Target, the SOS cell division inhibitor from an unclassified Marinobacter (possibly a single domain): MPLTLEKLDDLNDELRQALVAENWSGFSDLNSLIQPAVEGVMTSLRAGEVSPEAVQERLETLQSLCLEAQGGAERTREEARAALKDIQRNQQATRAYHNVQGGPAG

Starting binder, a nanobody numbered sequentially along its chain: QVQLVEYGGGSVQAGGYLRLSCVASGSGSTVRVMGWYRQAPGKERELVASITSGGTTRYADSVKGRFTISRDNAKNTVYLQMNSLKPEDTAVYYCAAVLGFDSDEEYWGQGTQVTVSS

In silico complex, binder last:
């Protein structure tokens, strides 16, 4: 009796933990293990050892986790980009005050 | 080497309850997934319930609302509370365990008989 569904459930749990922690590098490290885990489950499905419904439920969970991680990582990158633009604008403004005697008038 | 030992099987009348437990010994760390499978005479083995060390549970449709799986991670022990038992729940119940998603090690208990009479 293969336990491939249980292994995929464990991987989904690890992915979920990384997602909740916003640990994008940890999530990325797990990415390389997704294909072997899915192939194990598909092998069991082809052998008739697990039901298609059980497989589909786990694959839908996996897909949802990956899509959420993609969105979360993108949002984090976007927030950093906005912060960097603000910093750059303030650096430019500071340089302008350096060139003007009396600096900012309050 | 991990060994699984099931406890709590037996005979009960329909509508009754039983609580199964399974202890995993010989592991240096928490076993990542534990669960229960059952096999009735003339039928294929099927998942009853499983639980990850993180607490994610799965149930067969036929037992949802009647059975509850839980675990004690520190003791590597899994429990199955079986309520509102029906004659179709009669089977040998096997404990199963997986150390982790990238481990080749899969373990099975010897099974415990559950018999539900009408």
């Amino acid at each position: 009796m293969p336990l491939t569904l249980e292994k995929l459930d464990d991987l989904n749990d690890e992915l979920r933990q990384a997602l909740v922690a916003e640990n994008w590098s940890g999530f990325s490290d797990l990415n390389s293990l997704i294909q072997p885990a899915v192939e194990g489950v598909m092998t069991s499905l082809r052998a008739g050892e697990v039901s298609p419904e059980a497989v589909q439920e786990r694959l839908e969970t996996l897909q949802s986790l990956c899509l959420e991680a993609q969105g979360g990582a993108e949002r984090t990158r976007e927030e950093a980009r906005a912060a960097l633009k603000d910093i750059q604008r303030n650096q430019q403004a500071t340089r302008a005050y350096h060139n003007v005697q009396g600096g900012p008038a309050g | 080497q991990v060994q699984l030992v099931e406890y709590g099987g037996g005979s009960v009348q329909a509508g009754g309850y039983l609580r199964l437990s399974c202890v995993a010994s010989g592991s240096g760390s928490t076993v990542r997934v534990m669960g229960w499978y059952r096999q009735a005479p003339g039928k294929e083995r099927e998942l009853v319930a499983s639980i990850t060390s993180g607490g994610t549970t799965r149930y067969a449709d036929s037992v949802k609302g009647r059975f509850t799986i839980s675990r004690d991670n520190a003791k590597n022990t899994v429990y199955l509370q079986m309520n509102s038992l029906k004659p179709e729940d009669t089977a040998v119940y096997y404990c199963a365990a997986v150390l982790g998603f990238d481990s080749d090690e899969e373990y099975w208990g010897q099974g415990t008989q559950v018999t539900v009479s009408s």

The site is mostly helical and rich in acidic residues, including the target's E6, D9, D10, D13 and E14. Alongside them are its positive K7 and R58 and its hydrophobic L3, L11, L30 and L33. All structures and outcomes here are computed, and none is measured. Every mutation is in the binder, and each step is compared with the template, the best design so far.

Step 1. Is A97G+E106L, both in CDR3, a favourable change for binding?

Result: No, it is predicted to be very unfavourable. In the template, A97 only grazes the target's L3, while E106 rests against L3 and forms a salt bridge with K7. Leucine cannot pair with that lysine, and glycine may loosen the loop. The variant cannot be placed reliably on the target, and either mutation could be responsible.

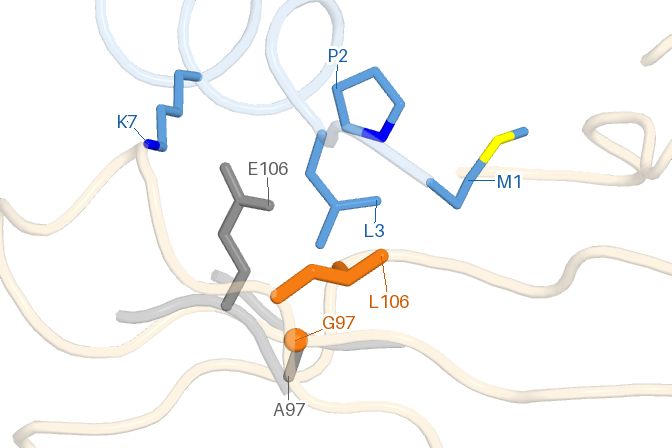
A97G+E106L laid onto the earlier pose near the target's L3 and K7, with old side chains gray, new ones orange and target residues blue. Each close-up shows one of several predicted models, with close polar atoms joined by dashes; the description keeps to bonds found in a majority of the models.

Step 2. Imagine the template with only R32Y, in CDR1. How would its affinity compare?

Result: Much lower, by prediction. R32 forms salt bridges with the target's D10 and E14. Tyrosine has no positive charge to offer these acids, which probably explains why the variant finds no dependable binding position.

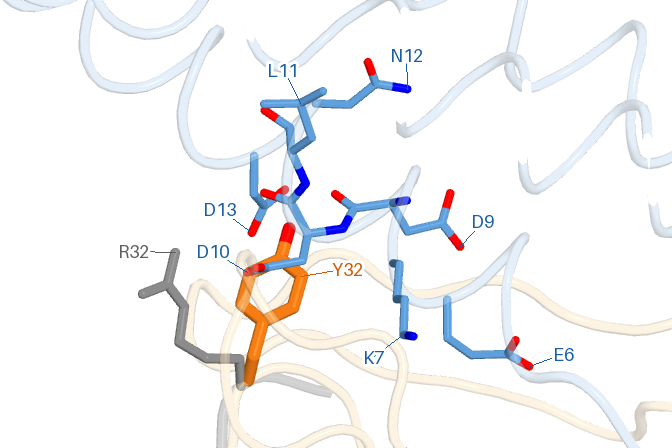
R32Y laid onto the earlier pose, near the target's D9, D10 and D13.

Step 3. Would the binder bind better or worse after S53R, in CDR2?

Result: Neither; predicted binding is similar. S53 has no lasting contact, whereas arginine reaches the target's E14 and forms a salt bridge. That acid already pairs with the binder's R32, so another partner may add little. The mutation is not kept.

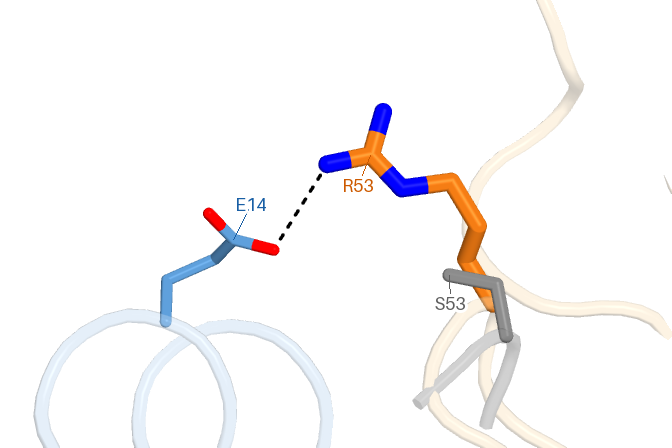
S53R beside the target's E14.

Step 4. What does S29G, in CDR1, do to the interaction?

Result: Nothing notable; the modelled interaction holds. Neither serine nor glycine stays in touch with the target here, so there seems to be little to gain or lose. The template keeps S29.

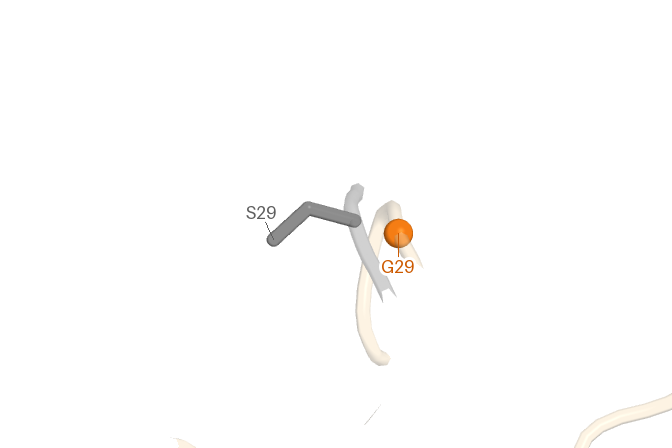
S29G, with no target residue near enough to draw.

Step 5. True or false: the T56V variant, altered in CDR2, would outperform the template?

Result: True, it is predicted to bind better. T56 hydrogen-bonds to the target's D13. Valine has a similar shape without the hydroxyl, and merely brushes D13 and R16. Elsewhere, the binder's R58 gains a hydrogen bond to the target's T61, and its K64 a salt bridge with E57. Less helpfully, the binder's D61 approaches that same acid and its V98 leaves K7. The benefit may come from a shift in how the binder sits, since the local contacts do not explain it. T56V joins the template.

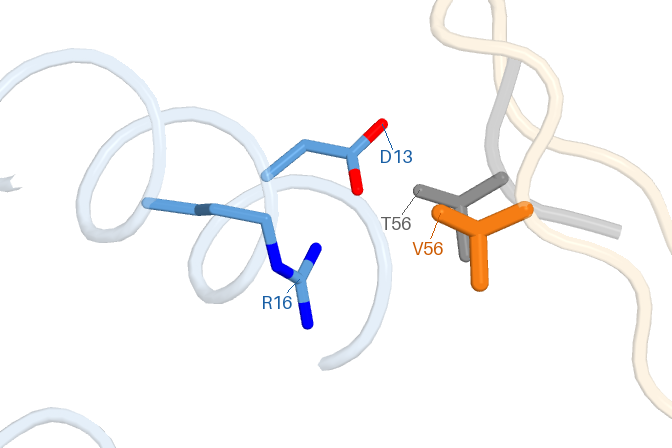
T56V beside the target's D13 and R16.

Step 6. Is R32I+F101Y, in CDR1 and CDR3, a favourable change?

Result: No, the prediction is strongly unfavourable, with no trustworthy arrangement of the complex. Isoleucine removes R32's salt bridges to the target's D10 and E14. Tyrosine adds a hydroxyl where F101 nestles against the target's L11, L30 and L33. This step alone cannot separate the two effects.

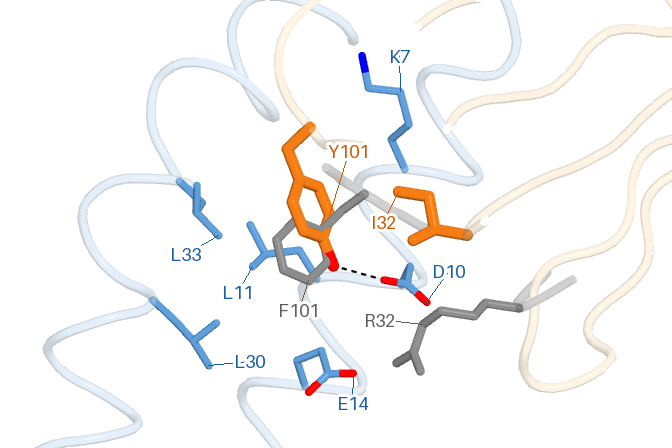
R32I+F101Y near the target's D10, L11, E14, L30 and L33.

Step 7. Suppose F101Y is the only difference from the template. How would affinity compare?

Result: Lower predicted affinity. Tyrosine still touches the target's K7, L11 and L33 and hydrogen-bonds to D10, but it loses L30 and E14, and the backbone hydrogen bond moves from D10 to K7. The leucine patch appears to prefer a ring without a polar tip. The drop is smaller than in step 6, suggesting that R32I adds harm there. F101 stays.

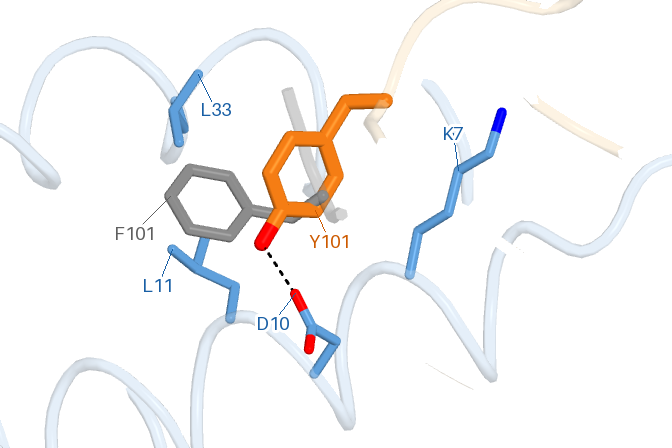
F101Y with the old binder laid onto the new pose, near the target's K7, D10, L11 and L33.

Step 8. Would binding be better or worse after V56Y+R58K, both in CDR2?

Result: Neither, it is expected to be similar. Y56 lies more fully against the target's D13 and R16 than valine does. K58 keeps the hydrogen bond to T61 and touches the target's E57 and R58, but lacks arginine's salt bridge with D9, which now hydrogen-bonds to the binder's S50. Gains and losses may cancel, and neither mutation is kept.

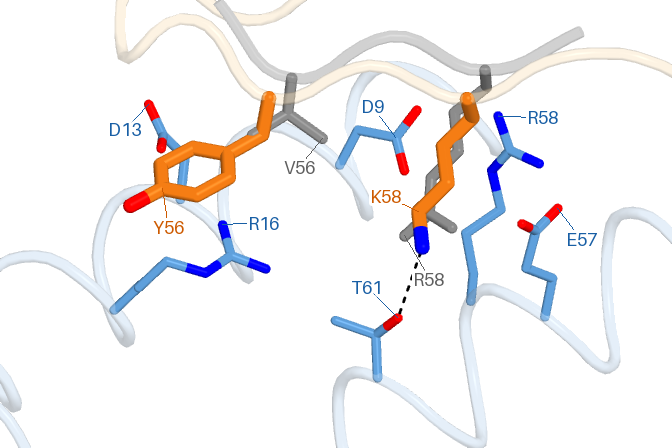
V56Y+R58K among the target's D9, D13, R16, E57, R58 and T61.

Step 9. What does S50G+E106I, in CDR2 and CDR3, do to the interaction?

Result: It loosens the predicted interaction severely, leaving the binder's position uncertain. S50 only skims the target's D9 and R58. E106 pairs with the target's K7 and hydrogen-bonds to the backbone of L3, and isoleucine's side chain can do neither. This echoes step 1, although again a glycine mutation could share the blame.

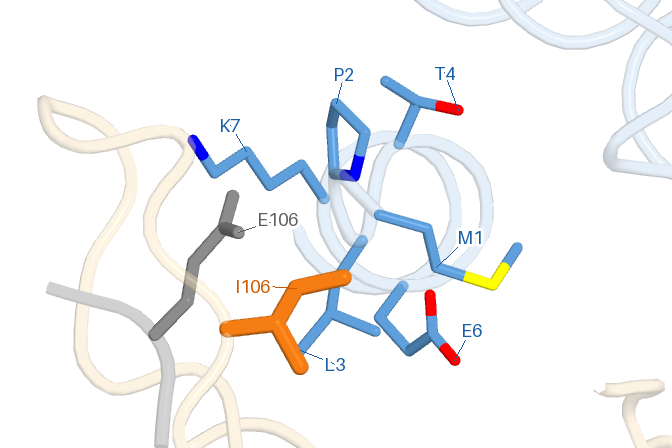
E106I laid onto the earlier pose, near the target's P2, L3 and K7.

Step 10. True or false: T52V, in CDR2, would outperform the template?

Result: False, it is predicted to fall far short, with no reliable docking. T52 sits against the target's D9 and D13 and hydrogen-bonds to D13. Valine keeps the shape but removes the hydroxyl, probably leaving a nonpolar group against poorly satisfied acids. The same swap helps at position 56, so the setting matters as much as the chemistry.

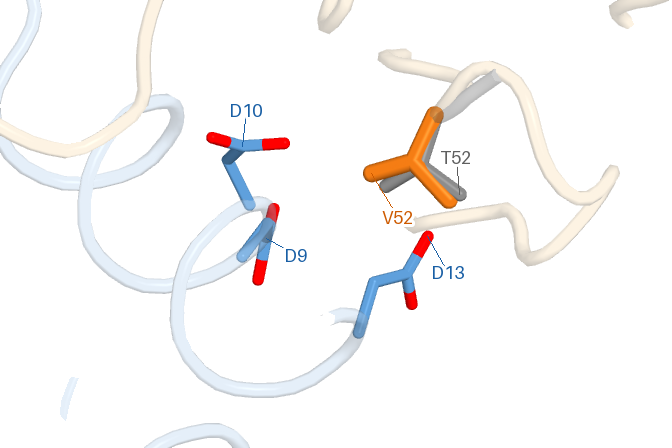
T52V laid onto the earlier pose, near the target's D9, D10 and D13.

Step 11. Is R58K on its own a favourable change?

Result: No, it is computed to be very unfavourable, and no clear binding arrangement emerges. The binder's R58 pairs with the target's D9 and hydrogen-bonds to T61. Lysine keeps the charge but may not span those partners as arginine's broad tip does. Since K58 is tolerated in step 8, Y56 appears to compensate there.

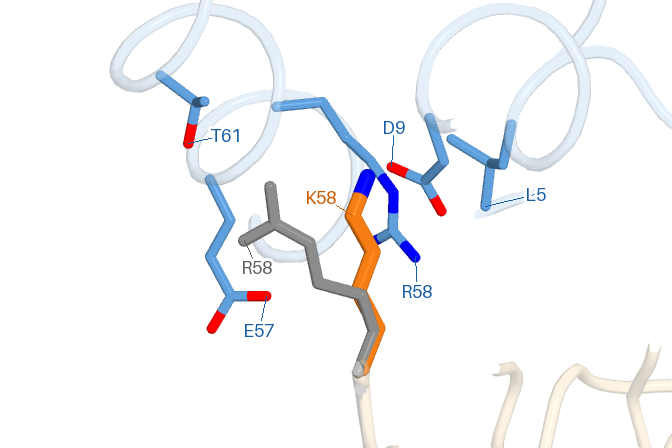
R58K laid onto the earlier pose, near the target's D9, E57, R58 and T61.

Step 12. Imagine the template with just G54A, in CDR2. How would its affinity compare?

Result: Far lower in the prediction, which cannot settle on a placement. G54 makes only glancing contact with the target's D13. Alanine adds a methyl group with nothing to offer that acid and might strain the loop, but so faint a contact does not explain so large a drop.

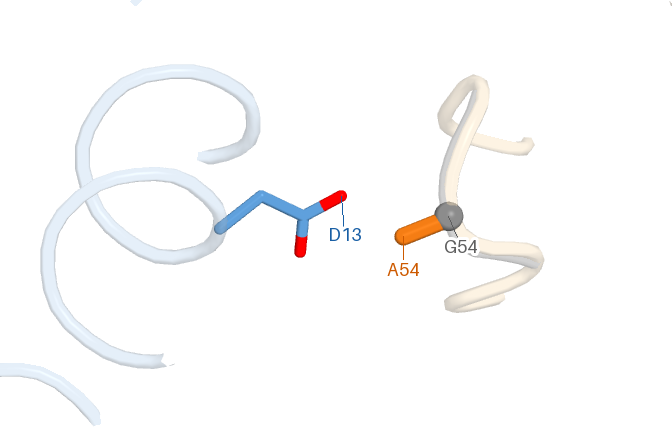
G54A laid onto the earlier pose, beside the target's D13.

Step 13. Would the binder bind better or worse after R32N?

Result: Much worse, according to the prediction, and where it would sit is unclear. Asparagine is polar but short and neutral, so it cannot reproduce the salt bridges with the target's D10 and E14. Together with R32Y, this suggests that position 32 needs charge and reach.

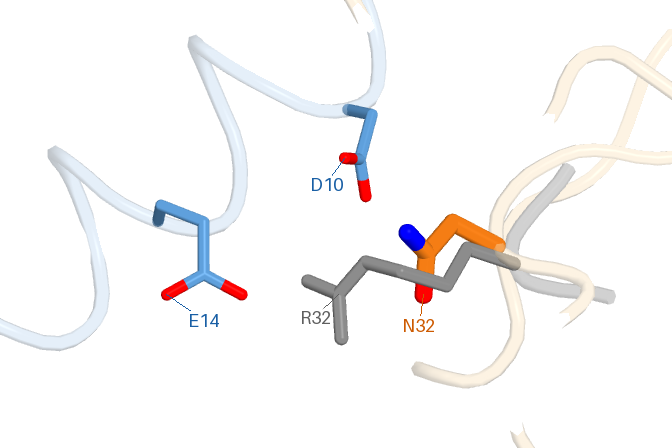
R32N laid onto the earlier pose, near the target's D10 and E14.

Step 14. What does S50I, in CDR2, do to the interaction?

Result: It greatly weakens the modelled interaction, and no convincing complex forms. Serine lies just within reach of the target's D9 and R58. A bulky, nonpolar isoleucine plausibly crowds these charged residues without bonding to either.

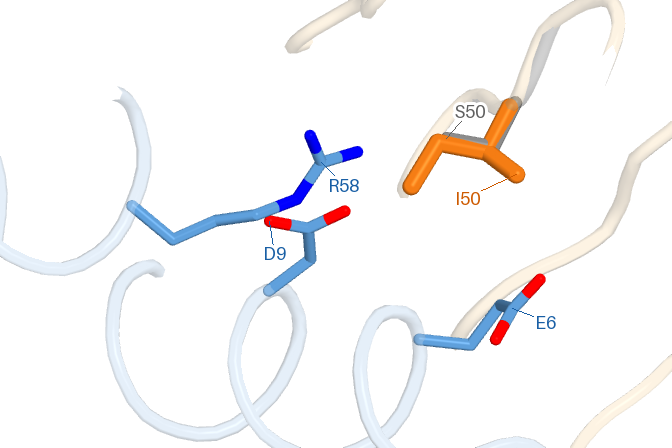
S50I laid onto the earlier pose, near the target's E6, D9 and R58.

Step 15. True or false: G54N+E106D, in CDR2 and CDR3, would outperform the template?

Result: True, predicted binding improves. N54 presses against the target's D13 and hydrogen-bonds to it, which may be why asparagine is accepted where alanine is not. The shorter D106 gives up contact with the target's P2 but keeps the K7 salt bridge and the hydrogen bond to the L3 backbone. The binder's V98 also returns to K7. Neither mutation can be credited alone, and both enter the template.

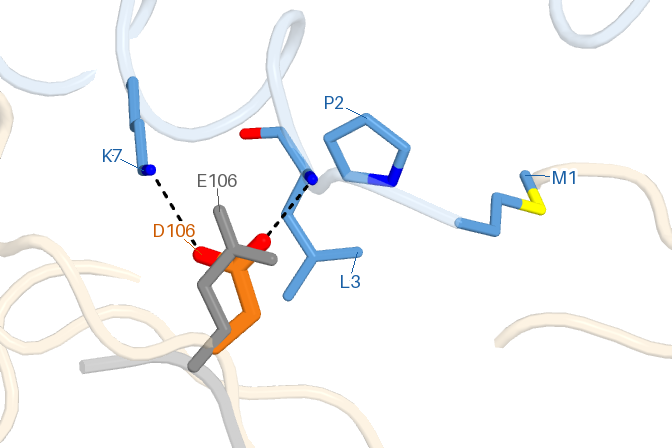
E106D near the target's P2, L3 and K7.

Step 16. Is R58H, in CDR2, a favourable change?

Result: Yes, it is predicted to be favourable. Histidine gives up the salt bridge with the target's D9 and the bond to T61, and instead hydrogen-bonds to D9 and E57. Being mostly neutral, it can lie against the target's R58 without the repulsion that arginine or lysine would face, a likely advantage. The binder's S50 also gains a hydrogen bond to that target arginine. R58H joins the template.

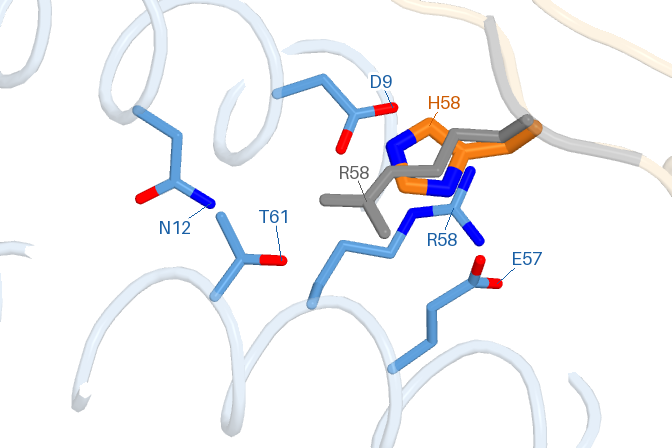
R58H among the target's D9, E57, R58 and T61.

Step 17. Suppose the template carries N54G+F101Y. How would its affinity compare?

Result: Lower, as computed. Glycine loses the hydrogen bond to the target's D13, while tyrosine bonds to D10 but no longer touches L11, E14 or L30. The binder's H58 also loses its hold on the target's E57. F101Y is harmful by itself in step 7, so the cost of N54G remains unknown. Neither is kept.

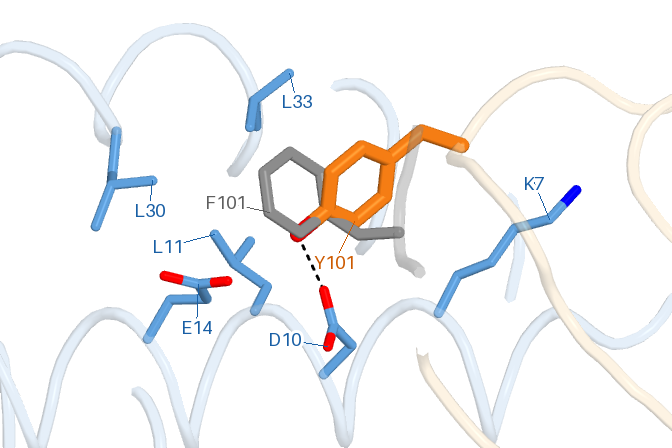
F101Y near the target's K7, D10, L11, L30 and L33.

Step 18. Would the binder bind better or worse after D106F, in CDR3?

Result: Far worse, the prediction says, with no well-defined fit. Phenylalanine can supply neither the salt bridge to the target's K7 nor the hydrogen bond to the L3 backbone. This single mutation supports the hint from steps 1 and 9 that a hydrophobic side chain is a poor substitute for the acid.

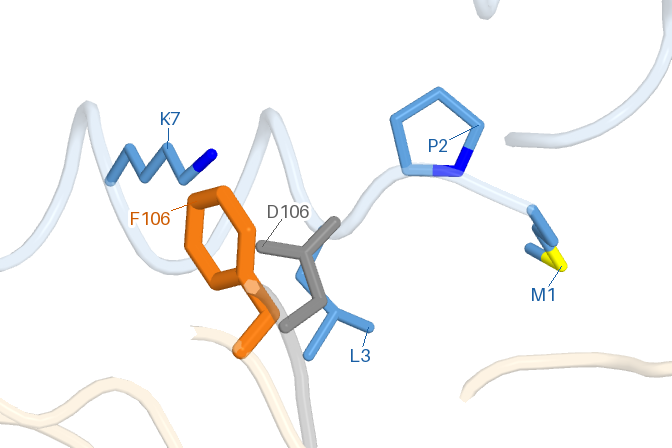
D106F laid onto the earlier pose, near the target's P2, L3 and K7.

The best design overall comes from step 16 and carries G54N+T56V+R58H+E106D. It is predicted to bind far better than the starting binder, and its interface is modelled with confidence.

Its sequence: QVQLVEYGGGSVQAGGYLRLSCVASGSGSTVRVMGWYRQAPGKERELVASITSNGVTHYADSVKGRFTISRDNAKNTVYLQMNSLKPEDTAVYYCAAVLGFDSDEDYWGQGTQVTVSS

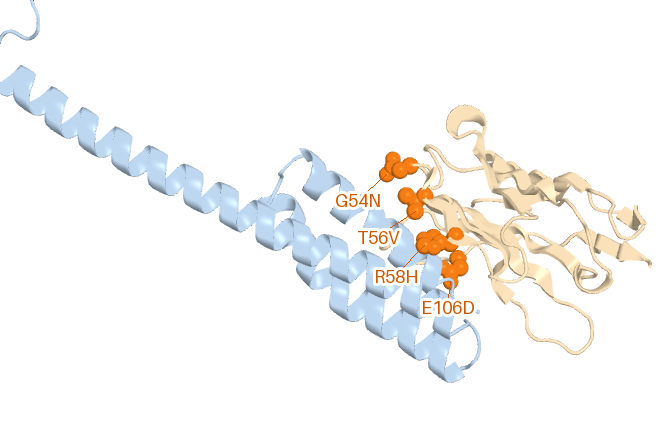
The whole final complex, with the target pale blue, the binder pale orange and side chains that differ from the start as orange spheres.

For this target, the predictions favour well-placed charges around a hydrophobic anchor. The binder's R32 pairs with the target's D10 and E14, an acid at binder position 106 meets K7 and the L3 backbone, and F101 fits against the target's L11, L30 and L33. The binder's Y37, A96, V98 and W108 cover the target's L3, though none is varied here.

In CDR2, the predictions favour hydrogen-bonding side chains facing the target's acids: T52 and probably N54 for D13, and H58 for D9 and E57. A small serine suits position 50, while position 56 does better with valine than threonine.

They argue against neutral replacements at 32, hydrophobic ones at 50, 52 or 106, alanine at 54 and a hydroxyl on the ring at 101. Keeping a charge is no guarantee, as R58K alone shows, and an extra salt bridge, as with S53R, need not improve predicted binding.